# Designing a minibinder against an amidase

The surface our binder covers is built mostly from loops, with contributions from short stretches of helix and a strand, and it mixes polar, aromatic and charged side chains. It belongs to an N-acetylmuramoyl-L-alanine amidase from Bacillales, a type of enzyme that cleaves bacterial cell wall.

Target sequence: MVQIRQHLVSTAVAIKVTGGHKNTRKKVCIHETDNTKKGSGADNHARLQANGNSRQASWHWTVDDKEAVQSFTHDYQCWAAGSTKGNNEAIHIEMCVNADGDYVRTVQNTAALVAKILKEENLTINDVVQHNYYSGKNCPSKMRSKSTPIPWSSFLQIVKSIMQPPIPNNTVKDDDKMQFTNETLKAAVRDYLKQAVDKKLIDKSHLEKFDAGTMTSGDFEGLKIIIAQRNI

Starting binder, 75 residues: GLRMTPDTLQDLQSFAYRALPKSPPSRRPAIEEFLRRADSLDPHTPKPTPDQIREVVRLLRERFGDDPELRRILR

The predicted pose of the binder on its target:
């Protein structure tokens, strides 16, 4: 889980460095700062934006190995994409590449932030693009290099894995409620239990547990053994 | 002098990035210096001068003047 905070740019500064509240929020665009200086992390870049960035550039989030810092709400048309289309439609995230930072951790933190944004904005993995998509710039340059520890395809897989809800673990089946693929199979199990109750091999409370949907696969396997033993 | 809106300047930067590998080596330094200055997030890096912008525009028009995207940008 990445540490997230806001250091929102004032309205007075935002007027000078954005196109206003016009962002359609259809994409998430990944950049690198290309600033390798020691200390040039997320806080440093957030302060740069808050102090009135004279570069006539703006972007929504800066991420390093410690945190993700938001500078603009997503409805701002930030000047980051190198194209009018990308400025109008994308939420722009800058990954820090400072010399004293852990780049792998930065990429992992960015993936966690992207997963959160995709969920909040009702977007999919297909809506995540590189700065290169809009601008033609070799950006995010370290991730795009042949020696990158985490290439783009791996980054997207990390985002996807964070977005997936926990899959019910098949190893919990022994202690989890029974599940049936069709009603004919469910009815067959119920008939088996009812016949055992009618023969007084098990108490009716077991059938009641089945009907309530609270019988586990482990309960049923145990009852099969008990019924077999008693029906000798 | 030649002045550009932030959106038009960004479009010029994007065109220049795509044009760079198609440009002869003798022209690349002027384009690269423009891009380095225009794209830097460091407040201590000088912005492109009007002369640098004009030179890049001249170089791009000379080789890519028929490109519809460049004409749209410089309209």
């Amino acid at each position: 889980m990445v540490q997230i905070r806001q250091h929102l740019v004032s309205t007075a500064v935002a007027i000078k460095v954005t196109g206003g509240h016009k962002n359609t929020r259809k994409k998430v665009c990944i950049h690198e700062t290309d600033n390798t200086k020691k200390g040039s992390g997320a806080d440093n870049h957030a302060r740069l934006q808050a102090n009135g960035n004279s570069r006539q550039a703006s972007w929504h989030w800066t991420v390093d190995d410690k945190e993700a810092v938001q500078s603009f709400t997503h409805d701002y048309q930030c000047w980051a994409a190198g194209s009018t289309k990308g400025n109008n439609e994308a939420i722009h995230i800058e990954m820090c590449v400072n010399a004293d930072g852990d780049y792998v951790r930065t990429v992992q933190n960015t993936a966690a932030l992207v997963a959160k944004i995709l969920k909040e904005e009702n977007l999919t993995i297909n809506d995540v693009v590189q700065h290169n998509y809009y601008s033609g710039k070799n950006c995010p340059s370290k991730m795009r290099s042949k020696s990158t520890p985490i290439p783009w395809s791996s980054f997207l897989q990390i985002v996807k894995s964070i977005m997936q809800p926990p899959i019910p673990n098949n190893t919990v089946k022994d202690d989890d409620k029974m599940q049936f693929t069709n009603e004919t199979l469910k009815a067959a199990v119920r008939d088996y239990l009812k016949q055992a109750v009618d023969k007084k091999l098990i108490d009716k409370s077991h059938l009641e547990k089945f009907d309530a949907g609270t019988m586990t696969s482990g309960d049923f396997e145990g009852l099969k053994i008990i019924i077999a033993q008693r029906n000798i | 002098g030649l002045r550009m809106t932030p959106d038009t300047l960004q479009d010029l930067q994007s065109f220049a990035y795509r044009a760079l590998p198609k440009s002869p080596p003798s022209r690349r330094p002027a384009i690269e210096e423009f891009l380095r200055r225009a794209d830097s997030l460091d407040p201590h890096t000088p912005k492109p001068t009007p002369d640098q912008i004009r030179e890049v525009v001249r170089l791009l028009r000379e080789r890519f003047g028929d490109d519809p995207e460049l004409r749209r940008i410089l309209r």

Every structure, gain, loss and tie described here is a computational estimate, not a measurement. Each round makes one mutation in the running best, initially the starting binder, which has no reliably predicted placement on the target.

## Round 1: Y17K

Here is the prediction for Y17K: binding is down. An aromatic ring in the binder's first helix gives way to a flexible, positive side chain. Neither version docks convincingly, so no contact accounts for the drop.

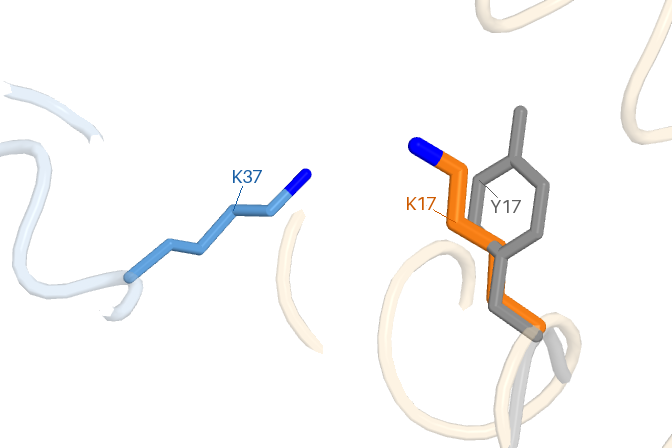
Y17K near target Lys37, with the old binder laid onto the new pose; the old side chain is gray, the new one orange and target residues blue. Dashes in these pictures mark polar contacts in a single prediction; a bond that most other predictions lack is treated as absent in the text.

## Round 2: S14H

The binder bearing S14H is expected to engage the target less tightly than the running best. Histidine adds bulk to the first helix, but with the placement still uncertain, crowding is only a guess.

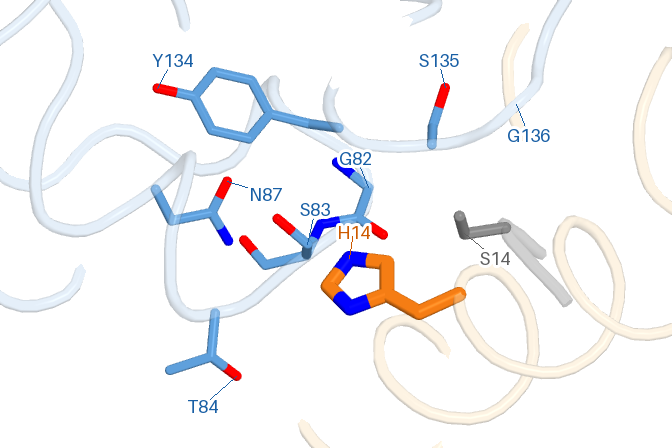
S14H with target Gly82, Ser83, Thr84, Asn87 and Tyr134 to Gly136.

## Round 3: Y17D

For Y17D, the computed verdict is unfavorable, again without a dependable pose. Both charges have now fared worse than the binder's Tyr17, hinting that the ring itself matters.

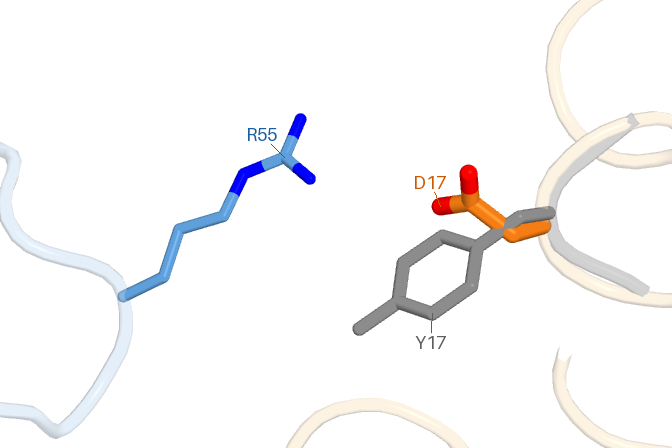
Y17D near target Arg55, with the old binder laid onto the new pose.

## Round 4: D39N

With D39N, the modelled interface is likely worse than that of the running best. This mutation in the binder's second helix keeps the shape but removes a negative charge. The charge may be useful, though neither model is firm enough to show a partner.

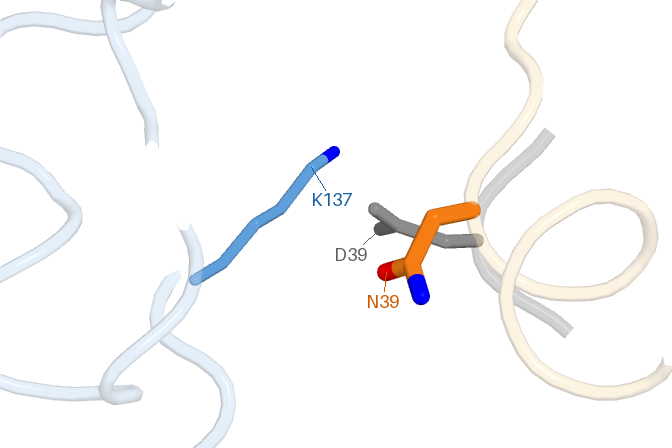
D39N beside target Lys137.

## Round 5: R18K

Introduced into this binder, R18K has essentially no predicted effect on binding. It preserves a positive charge in the first helix. A tie between two uncertain poses teaches little, and Arg18 stays.

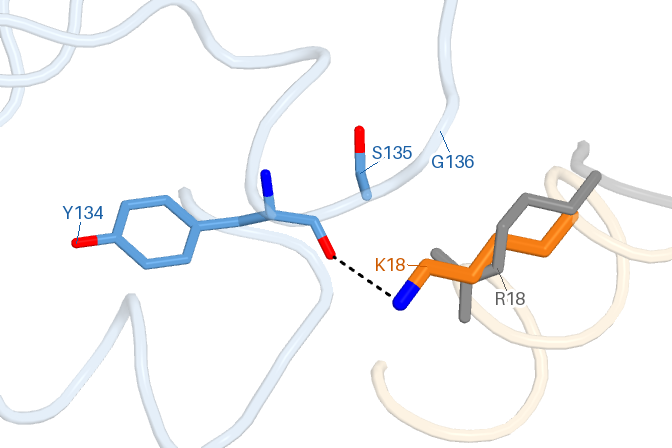
R18K with target Tyr134, Ser135 and Gly136.

## Round 6: L41Y

The model says L41Y leaves binding about where it was. This binder loop position accepts a larger, aromatic side chain, but the placement remains unsettled and we keep leucine.

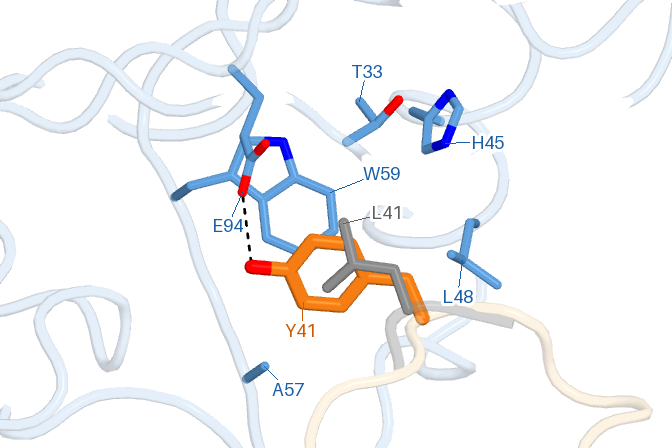
L41Y among target Thr33, His45, Leu48, Ala57, Trp59 and Glu94.

## Round 7: L41Q

The call for L41Q is that predicted binding falls. Since tyrosine is tolerated and polar glutamine is not, the position may prefer a largely hydrophobic side chain. There is no trustworthy pose to confirm this.

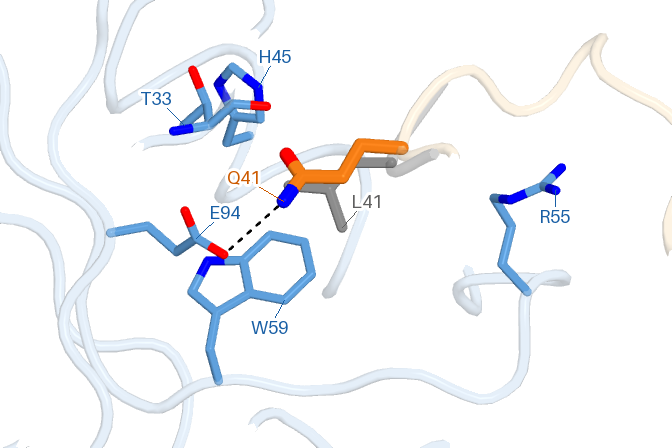
L41Q among target Thr33, His45, Arg55, Trp59 and Glu94.

## Round 8: P6T

The binder carrying P6T is predicted to hold the target about as tightly as the running best. Replacing the rigid proline early in the first helix does not settle the docking. We continue with the starting sequence.

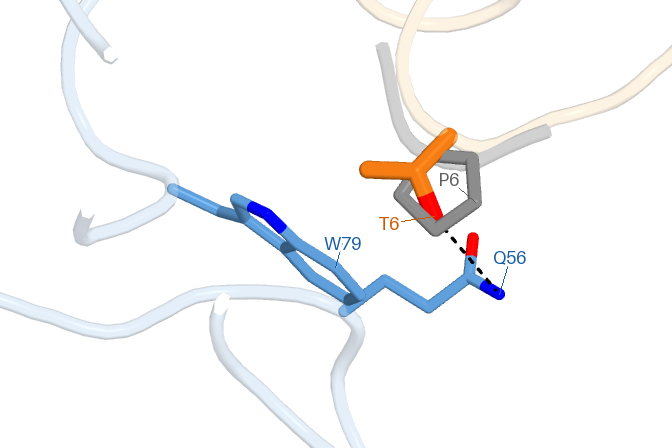
P6T near target Gln56 and Trp79.

## Round 9: L9W

Looking at L9W, the computed verdict is strongly favorable, and it becomes the running best. Yet the new tryptophan in the binder's first helix makes no consistent contact with the target, so its contacts do not explain the gain. The large ring may act indirectly, perhaps by changing how the binder packs or orients itself.

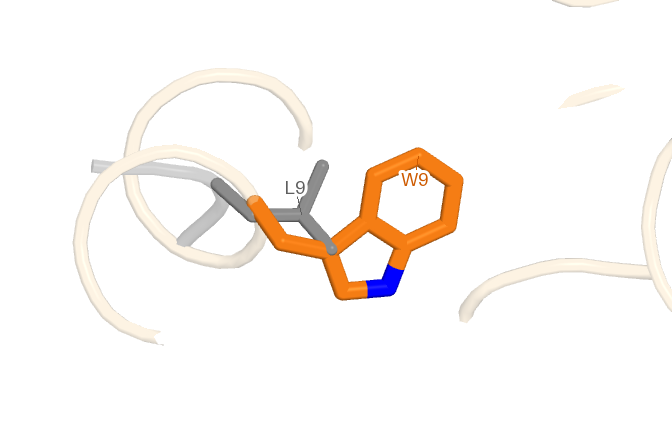
L9W, with no target residue close enough to be drawn.

## Round 10: D42Y

The predicted interface with D42Y is far better than that of the running best, and we carry it forward alongside L9W. The binder's loop residue Asp42 lies against target Lys37 and forms a salt bridge with it. Tyr42 instead hydrogen-bonds to target Asn35 and His45 and packs against both, as well as Leu48. Tyrosine plausibly suits this partly polar, partly hydrophobic patch because it offers both a hydroxyl and a ring.

The first helix shifts its contacts too. Binder Gln10 gains packing with target Ser83, and Arg18 with target Gly136, while binder Pro6 and Gln10 lose their hold on target Trp79. The gain may therefore extend beyond the tyrosine's own contacts.

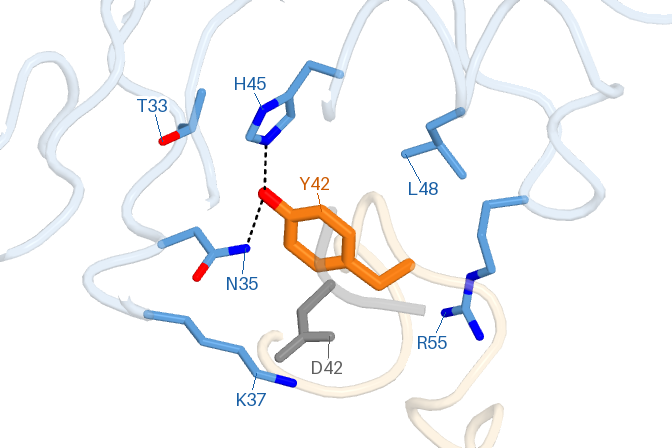
D42Y with target Thr33, Asn35, Lys37, His45, Leu48 and Arg55.

## Round 11: R18I

In this binder, R18I severely impairs predicted binding. Binder Arg18 hydrogen-bonds to the backbone of target Tyr134 and rests against Gly136. Isoleucine is shorter and has no side-chain donor, which may be why the mutant loses a reliable pose.

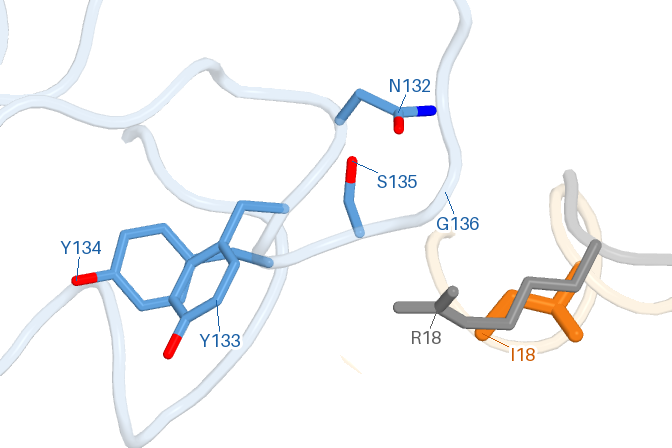
R18I beside the target stretch from Asn132 to Gly136.

## Round 12: R18E

The model says R18E greatly weakens the interface, and the docking again becomes uncertain. Glutamate is polar, but it cannot replace arginine as a donor to the backbone of target Tyr134. The position appears to need a long hydrogen-bond donor, which also fits the earlier tie with lysine.

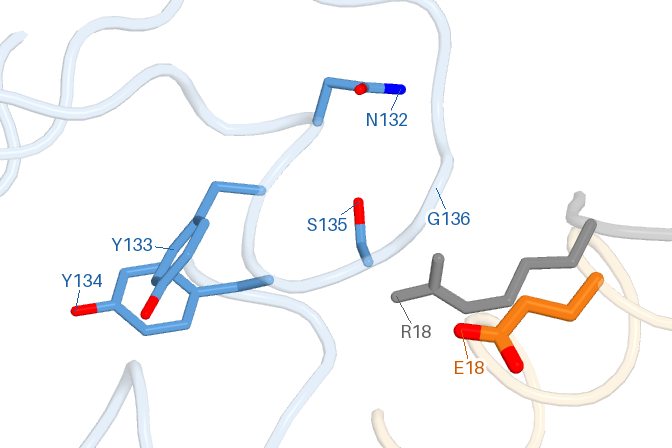
R18E beside target residues Asn132 through Gly136.

## Round 13: Y17R

Here is the prediction for Y17R: binding is sharply down. Binder Tyr17 packs against target Gly136 and Lys137, whereas the arginine version has no dependable placement. Repulsion from Lys137 could contribute, but aspartate also fared poorly, so loss of the ring is the more general explanation.

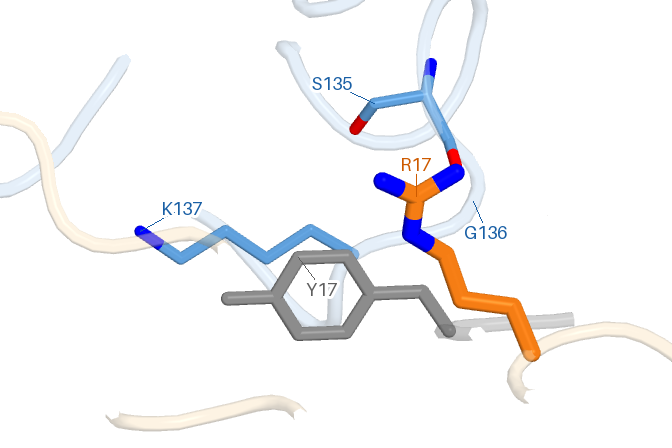
Y17R with target Ser135, Gly136 and Lys137.

## Round 14: P46V

The binder bearing P46V is expected to engage the target far less tightly than the running best. Its loop residue Pro46 only grazes target Arg55, yet valine leaves the pose in doubt. So light a contact hardly explains the loss. Proline restricts the backbone and may hold this loop in a useful shape.

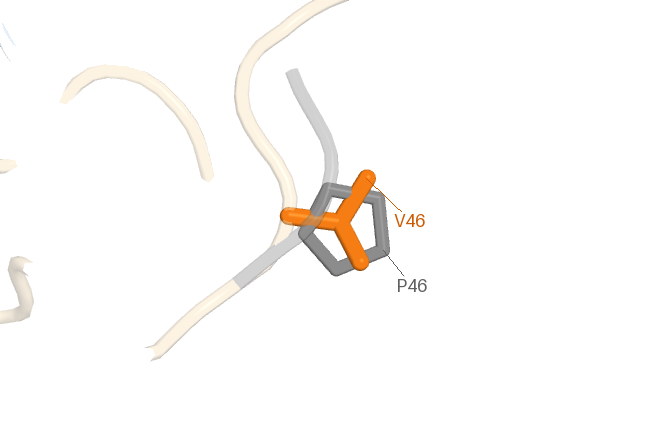
P46V, with no target residue near enough to appear.

## Round 15: S14G

For S14G, the modelled verdict is strongly favorable, and it joins L9W and D42Y in the running best. Binder Ser14 packs on target Ser135 and hydrogen-bonds to its backbone, while Gly14 merely brushes target Gly82 and Ser135.

Elsewhere, binder Pro6 regains target Trp79, and binder Asp7 hydrogen-bonds to target Gln77 and, through its own backbone, to Thr84. Binder Arg18 stops packing on target Gly136. Removing the side chain may let the helix settle into a better position, consistent with the poorer result for bulky histidine.

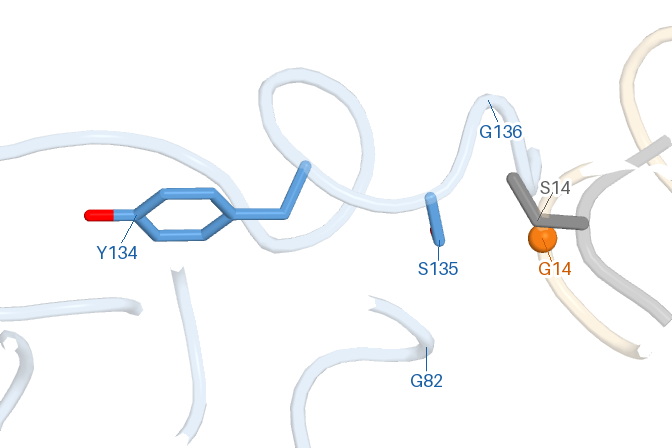
S14G with target Gly82, Tyr134, Ser135 and Gly136.

## Round 16: K47D

With K47D, the computed interface is likely equal to that of the running best. Lys47, in a binder loop, only skims target Ser54 and Arg55. Aspartate forms a salt bridge with that arginine, and binder Leu41 picks up packing on target Thr33. The charge pair may merely offset the cost of displacing water. We keep Lys47.

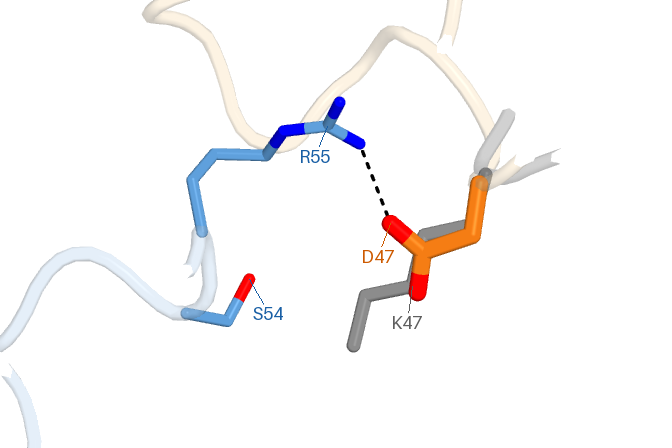
K47D beside target Ser54 and Arg55.

## Round 17: Y17Q

Introduced here, Y17Q is predicted to impair binding greatly. Binder Tyr17 packs on target Lys137, while glutamine touches Ser135, Gly136 and Lys137. However, binder Arg18 loses a hydrogen bond to the backbone of target Ser135. Touching more residues need not mean fitting better: the ring may both cover the lysine's hydrocarbon chain and help position Arg18.

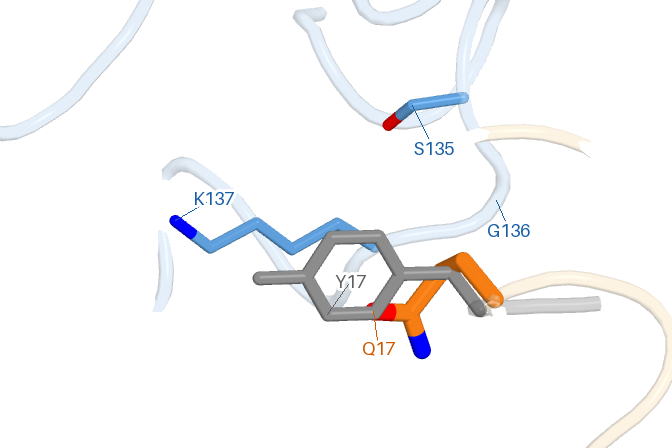
Y17Q with target Ser135, Gly136 and Lys137.

## What this target wants

The best design overall is L9W/S14G/D42Y. It is predicted to bind far better than the start, with a confidently modelled interface.

Final binder: GLRMTPDTWQDLQGFAYRALPKSPPSRRPAIEEFLRRADSLYPHTPKPTPDQIREVVRLLRERFGDDPELRRILR

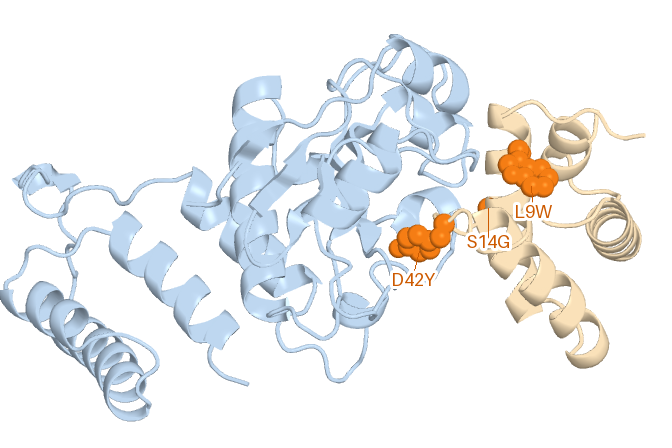
The final complex, with the target pale blue, the binder pale orange and side chains that differ from the start as orange spheres.

Along the binder's first helix, the predictions favor tryptophan at 9, which in the final model packs on target Gln56, and glycine at 14. They favor tyrosine at 17 against target Lys137, and arginine at 18 to reach the backbone of target Tyr134 and Ser135. Binder Asp7, Gln10 and Asp11 add hydrogen bonds to target Gln77, Ala81, Gly82 and Thr84, though these three were never varied.

In the second helix and following loop, the models favor aspartate at 39, finally paired with target Lys137, and a largely hydrophobic residue at 41, against target Trp59. Both preferences rest on rounds with uncertain poses. Better supported are tyrosine at 42, meeting target Asn35, His45 and Leu48, and proline at 46. The backbone of binder Arg37, Ser40 and Thr45 also hydrogen-bonds to target Arg55.

The predictions argue against bulk at binder position 14, charged or amide replacements for Tyr17, removing the donor at 18, and loosening the loop at 46. They give no reward for an added salt bridge at 47.